Student: The target is the Type I restriction enzyme R protein N-terminal domain-containing protein from Fibrobacter.

Target sequence: MTHETLYDPIRKKDVPATPEEHVRQATIRFLLDVVKVPAHLITVEFGLCAIEPATDDRVDIIVNNFREGSPLDKPWLLVECKAPGEYTWDSLQVQLNRYLKVLTPKYVMLALGDATAYFEYDAATRRFSKIVGLPIF

Starting minibinder: MKEISDEEFKSLILSADSENSVAFFPLIDDDDDDGYYPMAELEDLDDDDDNINYLVMVRESDKDDDGNPTFTYYYYYVTEKKQ

Predicted complex (target, then binder):
Amino acid sequence: MTHETLYDPIRKKDVPATPEEHVRQATIRFLLDVVKVPAHLITVEFGLCAIEPATDDRVDIIVNNFREGSPLDKPWLLVECKAPGEYTWDSLQVQLNRYLKVLTPKYVMLALGDATAYFEYDAATRRFSKIVGLPIF
Amino acid sequence: MKEISDEEFKSLILSADSENSVAFFPLIDDDDDDGYYPMAELEDLDDDDDNINYLVMVRESDKDDDGNPTFTYYYYYVTEKKQ
């Protein structure tokens, strides 16, 4: 029997090797190796029902805030992963708006396969602004 | 103001190199916030020192047969003179 899988070091299991999963796994390695996020602060497929019980939405990757006492709804990073050619800008905005009604991350990362974009929350304006990259954790 | 496609808008916003203070993800309450959303200033694409180029998204809301909000998005490239 033949199948394609990838090992996910956060979920500690093999997962189907879809185009989006390749993007997600590359992103996890980037967070661990380059941004230097401790593995225990990374959650993959985070269920928003932990905060808003009426929703079945799941976020691709959340990085919890390192500082003790930080609210569950204010993570350090929210990541959305997409395979190239599998999204439009307005579909991405609709999805992100659903997440951002529940969460107020300090940073947002769009991992789009052939492109990456980073954003920082500005509490004074309650908006996100594009930035060039994430700081080291 | 020149209307552009979703694909052109995406290409321009992702290719911008400079930090922008333009709102990218407006926090939207359910179904009551139509309007202009400045998205990104394109300073690195501006060949003319007298102008500012930027991207705007316009959201228009409506309701489906079940009363749920639906949205239509329009994307524009805007050129304005610098002060």

All structures and changes in binding here are computed predictions, unconfirmed by measurement.

Does K10I/I13H/M39Y show enhanced predicted affinity over the starting design?

Tutor: No, diminished. In the starting binder's helix, Lys10 lies against target Tyr87 and Trp89, and Ile13 against Trp89, which strand residue Met39 only grazes. The variant has no reliable pose. Polar histidine may suit that aromatic surface poorly, but the three effects cannot be separated.

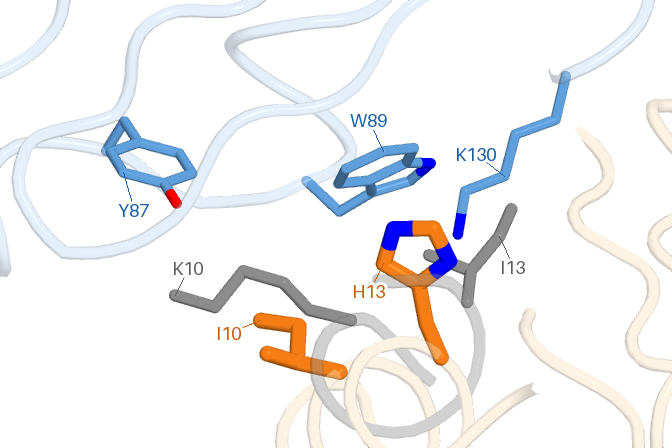
I13H and K10I overlaid on the earlier pose, with old side chains gray, new ones orange, and target Tyr87, Trp89 and Lys130 blue. The close-ups each come from a single predicted structure, whose polar contacts are dashed; a bond that most other predictions lack is treated as absent in the text.

Student: Does F9Y/E19L/F24R disrupt association with the target?

Tutor: Yes, predicted association is disrupted. Binder Phe9 originally rests on target Trp89, Phe24 brushes target Phe128, and Glu19 has no steady partner. The new contacts are uncertain, though adding a hydroxyl or a charge beside those rings may be costly.

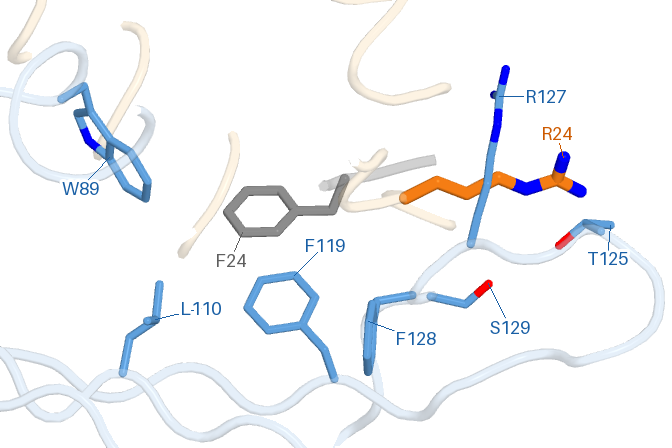
F24R with target residues including Phe119, Arg127 and Phe128.

Student: Does F24I/L27V/I28S bring about stronger binding?

Tutor: No, modelled binding weakens. In the binder's loop, Leu27 leans on target Leu100, while Ile28 skims target Asn97 and Lys101. All three replacements are smaller and might bury less nonpolar surface, but the variant cannot be placed with confidence.

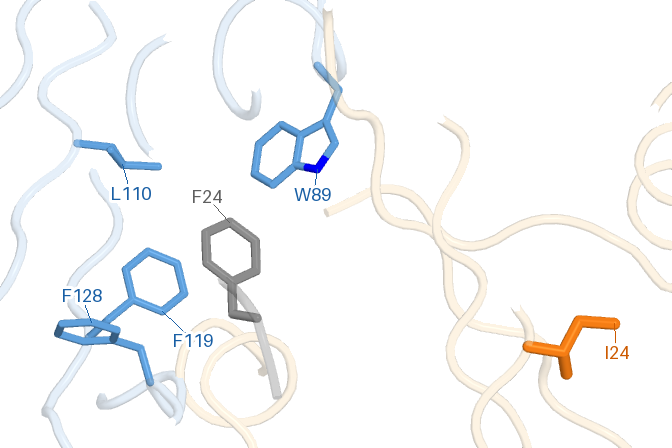
F24I overlaid on the earlier pose, with target Trp89, Leu110, Phe119 and Phe128.

Student: Is L14Y a gain or a loss for binding?

Tutor: A predicted loss, so the starting design remains the current lead. Binder Leu14 fits against target Leu112, and its backbone hydrogen-bonds to target Lys130. Tyrosine gives no dependable pose, perhaps because its rigid ring needs more room.

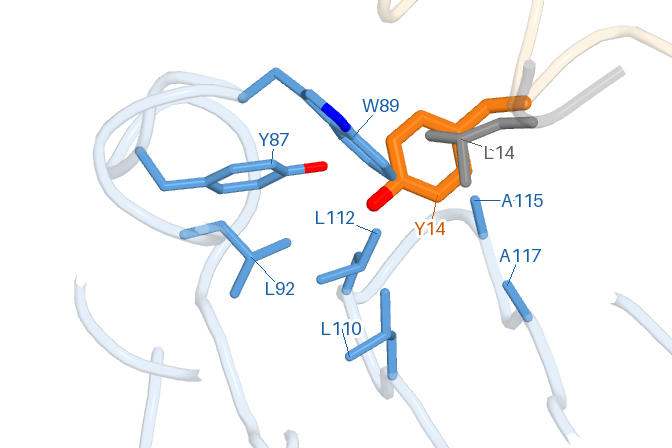
L14Y overlaid on the earlier pose, near target Trp89, Leu112 and Ala115.

Student: Does I13F/L27I/I28Q show enhanced affinity over the current lead?

Tutor: Yes, predicted affinity is enhanced, and all three substitutions carry forward. Binder Phe13 keeps target Trp89 and adds Phe119, while Ile27 keeps target Leu100 and adds Tyr121 and Phe128. Gln28 merely brushes target Arg126, and binder Tyr75 gains a hydrogen bond to target Asp90. Broader packing against aromatic rings plausibly helps, though no single substitution can take the credit.

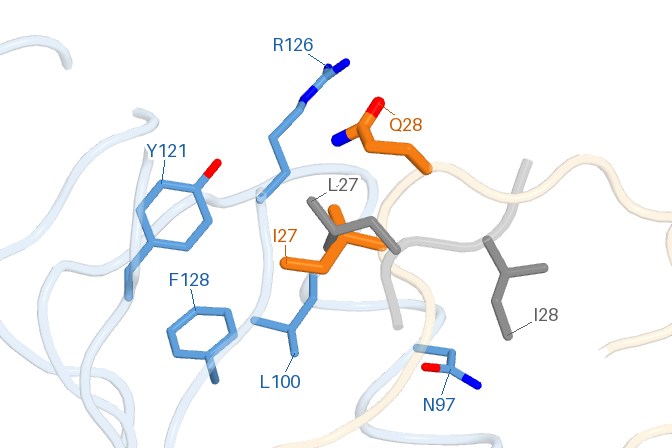
L27I and I28Q with target Asn97, Leu100, Tyr121, Arg126 and Phe128.

Student: Does D6Y disrupt association?

Tutor: Yes, severely, in the prediction. Binder Asp6 sits near the like charge of target Asp90, yet it also hydrogen-bonds to the backbone of target Trp89 and Asp90. Aspartate is well suited to capping the start of a helix, and losing that may outweigh any relief from repulsion. Where tyrosine would sit is unresolved.

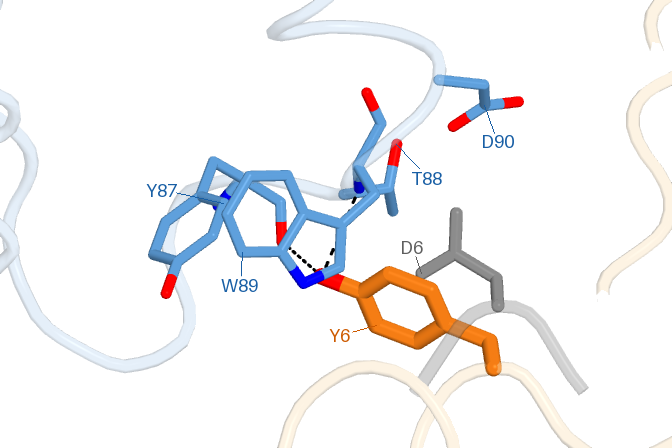
D6Y with target Tyr87, Thr88, Trp89 and Asp90.

Student: Does I27M bring about stronger binding?

Tutor: No, computed binding roughly matches the current lead, which keeps Ile27. The binder's methionine gives up packing with target Leu100, Tyr121 and Phe128 and only grazes Arg126 and Arg127. The contacts do not explain why this costs so little.

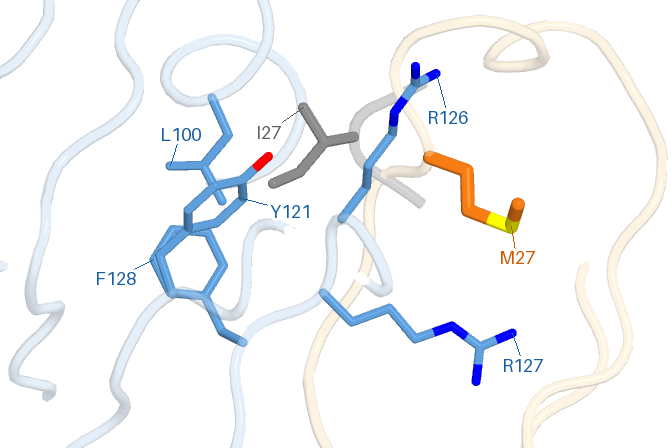
I27M with target Leu100, Tyr121, Arg126, Arg127 and Phe128.

Student: Is S18P a gain or a loss, in your view?

Tutor: A large predicted gain, and it becomes the current lead. Ser18, in a binder loop, touches target Lys130 and Ile131; proline keeps both and reaches Val132. Its ring offers nonpolar surface and restricts the backbone, which may hold the loop in a useful shape. The gain comes even though binder Asp6 loses its contacts with target Trp89.

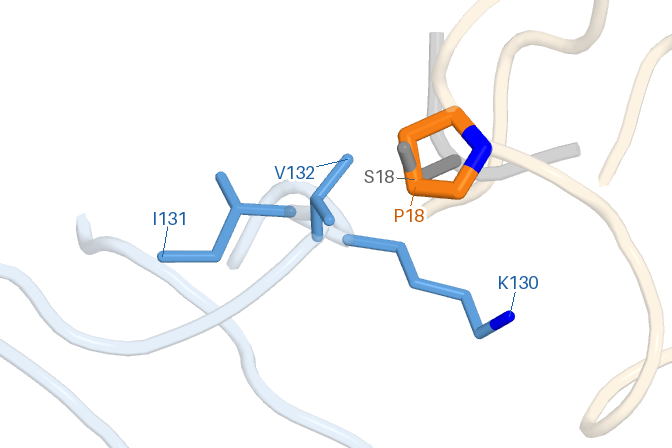
S18P with target Lys130, Ile131 and Val132.

Student: Does K10S/F13V/D31P show enhanced affinity?

Tutor: No, expected affinity is diminished. Binder Ser10 and Val13 still touch target Trp89, but position 10 loses its hydrogen bond and packing with target Tyr87, and position 13 no longer reaches target Phe119. Pro31 removes the binder's salt bridge to target Lys101. Any of these losses could matter, and renewed contact between binder Asp6 and target Trp89 does not compensate.

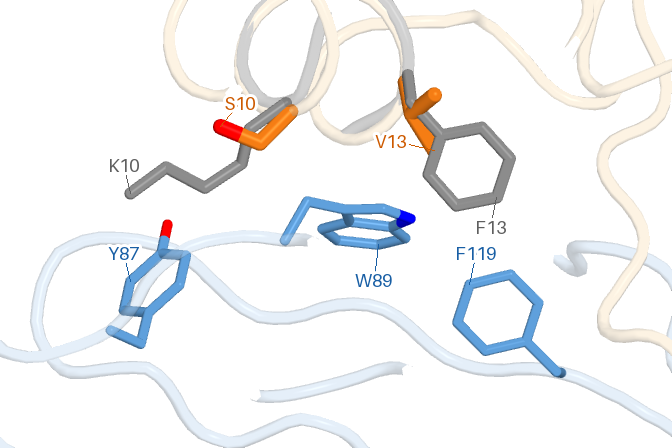
F13V and K10S with target Tyr87, Trp89 and Phe119.

Student: Does P26V disrupt association?

Tutor: Yes, modelled association is badly disrupted. Binder Pro26 has no steady target contact and the variant has no trustworthy pose, so contacts offer no explanation. Proline may shape the end of the strand, positioning its neighbours Phe25 and Ile27.

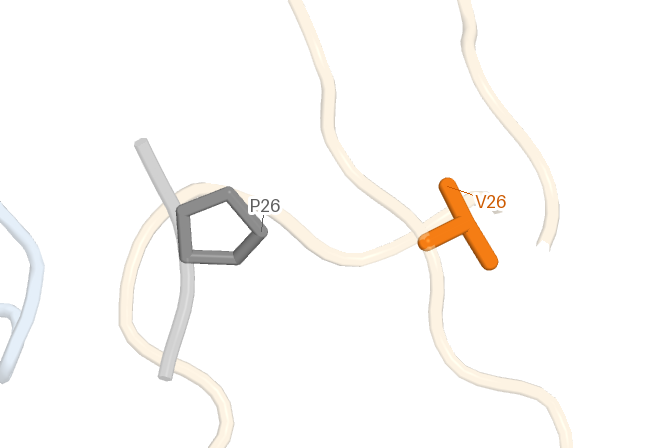
P26V overlaid on the earlier pose, with no target residue close enough to draw.

Student: Does F25L/I27V/Y75K bring about stronger binding?

Tutor: No, predicted binding weakens sharply. Binder Phe25 nestles among target Gln93, Leu96, Leu100 and Phe119, and Ile27 meets target Phe128. Binder Tyr75 lies on target Trp89 and hydrogen-bonds to Asp90. The variant's placement is uncertain, but removing two rings probably strips away packing that a lysine near Asp90 could not replace.

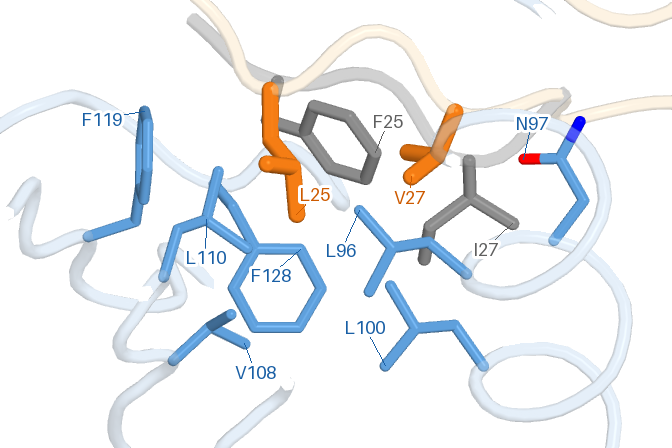
F25L and I27V with target residues including Leu96, Leu100, Phe119 and Phe128.

Student: Is V22N a gain or a loss?

Tutor: A predicted gain, and Asn22 joins the current lead. Neither valine nor asparagine at this binder strand position makes steady contact with the target, so the contacts leave the improvement unexplained. An effect on the binder's own conformation is possible.

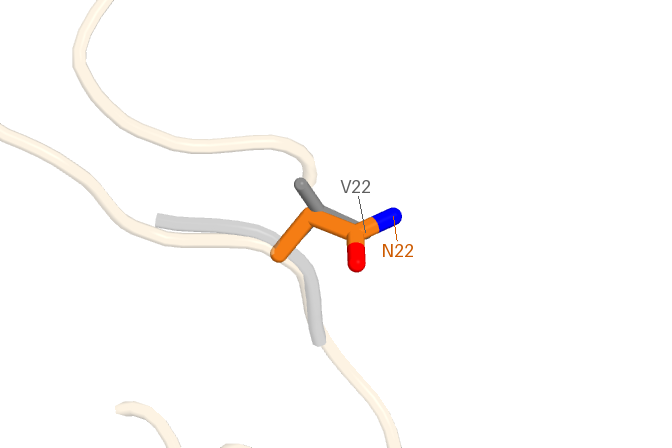
V22N, with no target residue near enough to be shown.

Student: Does A16Q/E19K/F24N show enhanced affinity over the current lead?

Tutor: No, computed affinity is greatly diminished. Binder Gln16 keeps the backbone hydrogen bond to target Lys130, Asn24 still meets target Arg127, and Lys19 loses only a faint touch on target Val132. Elsewhere, despite some added contacts, binder Phe13 loses its backbone bond to Lys130, while Leu14 and Phe25 part from target Leu112 and Val108, respectively. The damage may therefore come from a shift in the overall fit.

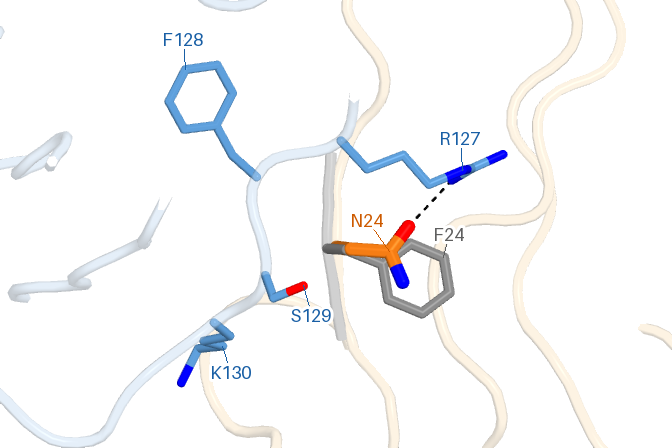
F24N with target Arg127, Phe128, Ser129 and Lys130.

Student: Does F24Q/F71Y/Y73S disrupt association?

Tutor: Yes, it is predicted to. Binder Gln24 retains target Arg127, and Tyr71 loses light contact with target Val94 and Asn97. Ser73 trades the binder tyrosine's packing against target Asp90 and Gln93 for a hydrogen bond to Asp90. Binder Phe25 also leaves target Val108, and Met57 leaves Gln93. The new polar contact seems a poor exchange for the lost packing.

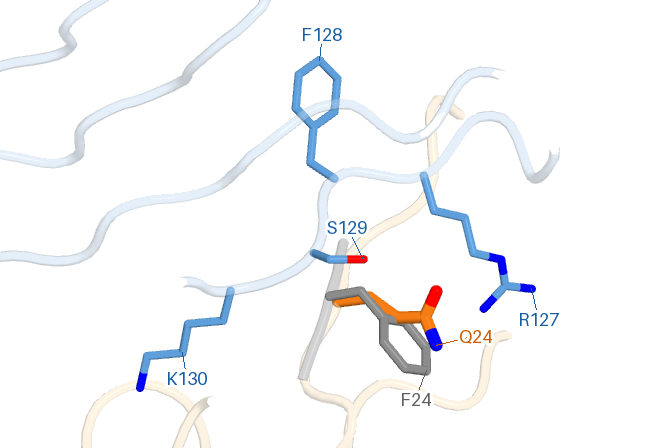
F24Q with target Arg127, Phe128, Ser129 and Lys130.

Student: Does L14Y bring about stronger binding when made on the current lead?

Tutor: No, modelled binding weakens greatly in this round. Binder Leu14 now rests against both Trp89 and Leu112 of the target, and tyrosine again yields no reliable pose. The intervening substitutions apparently do not make the site any more welcoming to a ring.

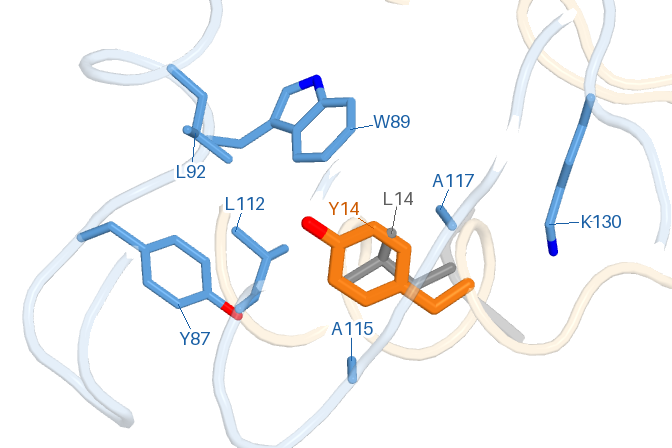
L14Y with target residues including Trp89, Leu92, Leu112 and Lys130.

Student: Is L14K a gain or a loss?

Tutor: A large predicted loss. Lysine would bring a charge to where binder Leu14 meets target Trp89 and Leu112, though its actual placement is unresolved. Together with tyrosine, this suggests that the site prefers a moderately sized, fully nonpolar side chain.

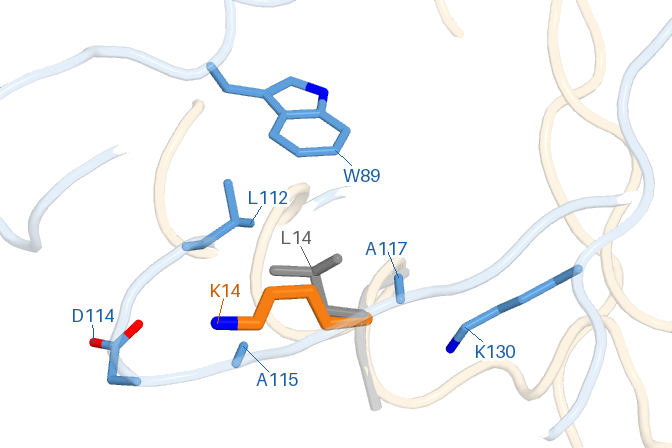
L14K overlaid on the earlier pose, near target Trp89, Leu112, Asp114 and Lys130.

Student: Which design is best overall?

Tutor: The one carrying I13F/S18P/V22N/L27I/I28Q. It is predicted to bind far better than the start, with a confidently modelled interface.

Final sequence: MKEISDEEFKSLFLSADPENSNAFFPIQDDDDDDGYYPMAELEDLDDDDDNINYLVMVRESDKDDDGNPTFTYYYYYVTEKKQ

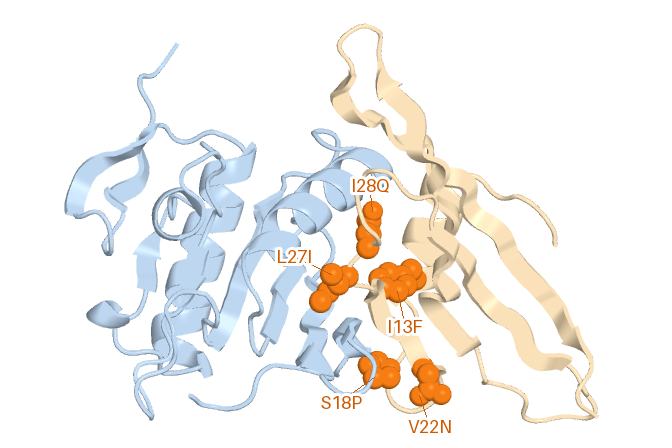
The whole final complex, with the target pale blue, the binder pale orange and side chains that differ from the start as orange spheres.

Student: What does this target want from a binder?

Tutor: The predictions favor broad nonpolar cover of target Trp89, supplied by binder Phe9, Phe13, Leu14, Tyr75 and the long side chain of Lys10. A ring at binder position 13 also reaches target Phe119, and leucine at 14 suits target Leu112. Binder Phe25 fills the patch formed by target Leu100, Val108, Phe119 and Phe128, with a hydrophobic residue at 27 alongside. Proline at 18, against target Lys130 through Val132, gives the clearest single gain, and Asn22 helps without steady contact.

Polar contacts frame this packing. The binder's backbone pairs with target Lys130 and Phe128 through Ala23 and Phe25, binder Asp31 forms a salt bridge with target Lys101, and binder Tyr75 hydrogen-bonds to target Asp90.

In the binder, the predictions argue against tyrosine or lysine at 14, tyrosine in place of Asp6 and valine in place of Pro26. They also disfavor replacing the rings at 13, 24, 25, 73 and 75 with nonaromatic side chains, although that evidence comes only from combined substitutions.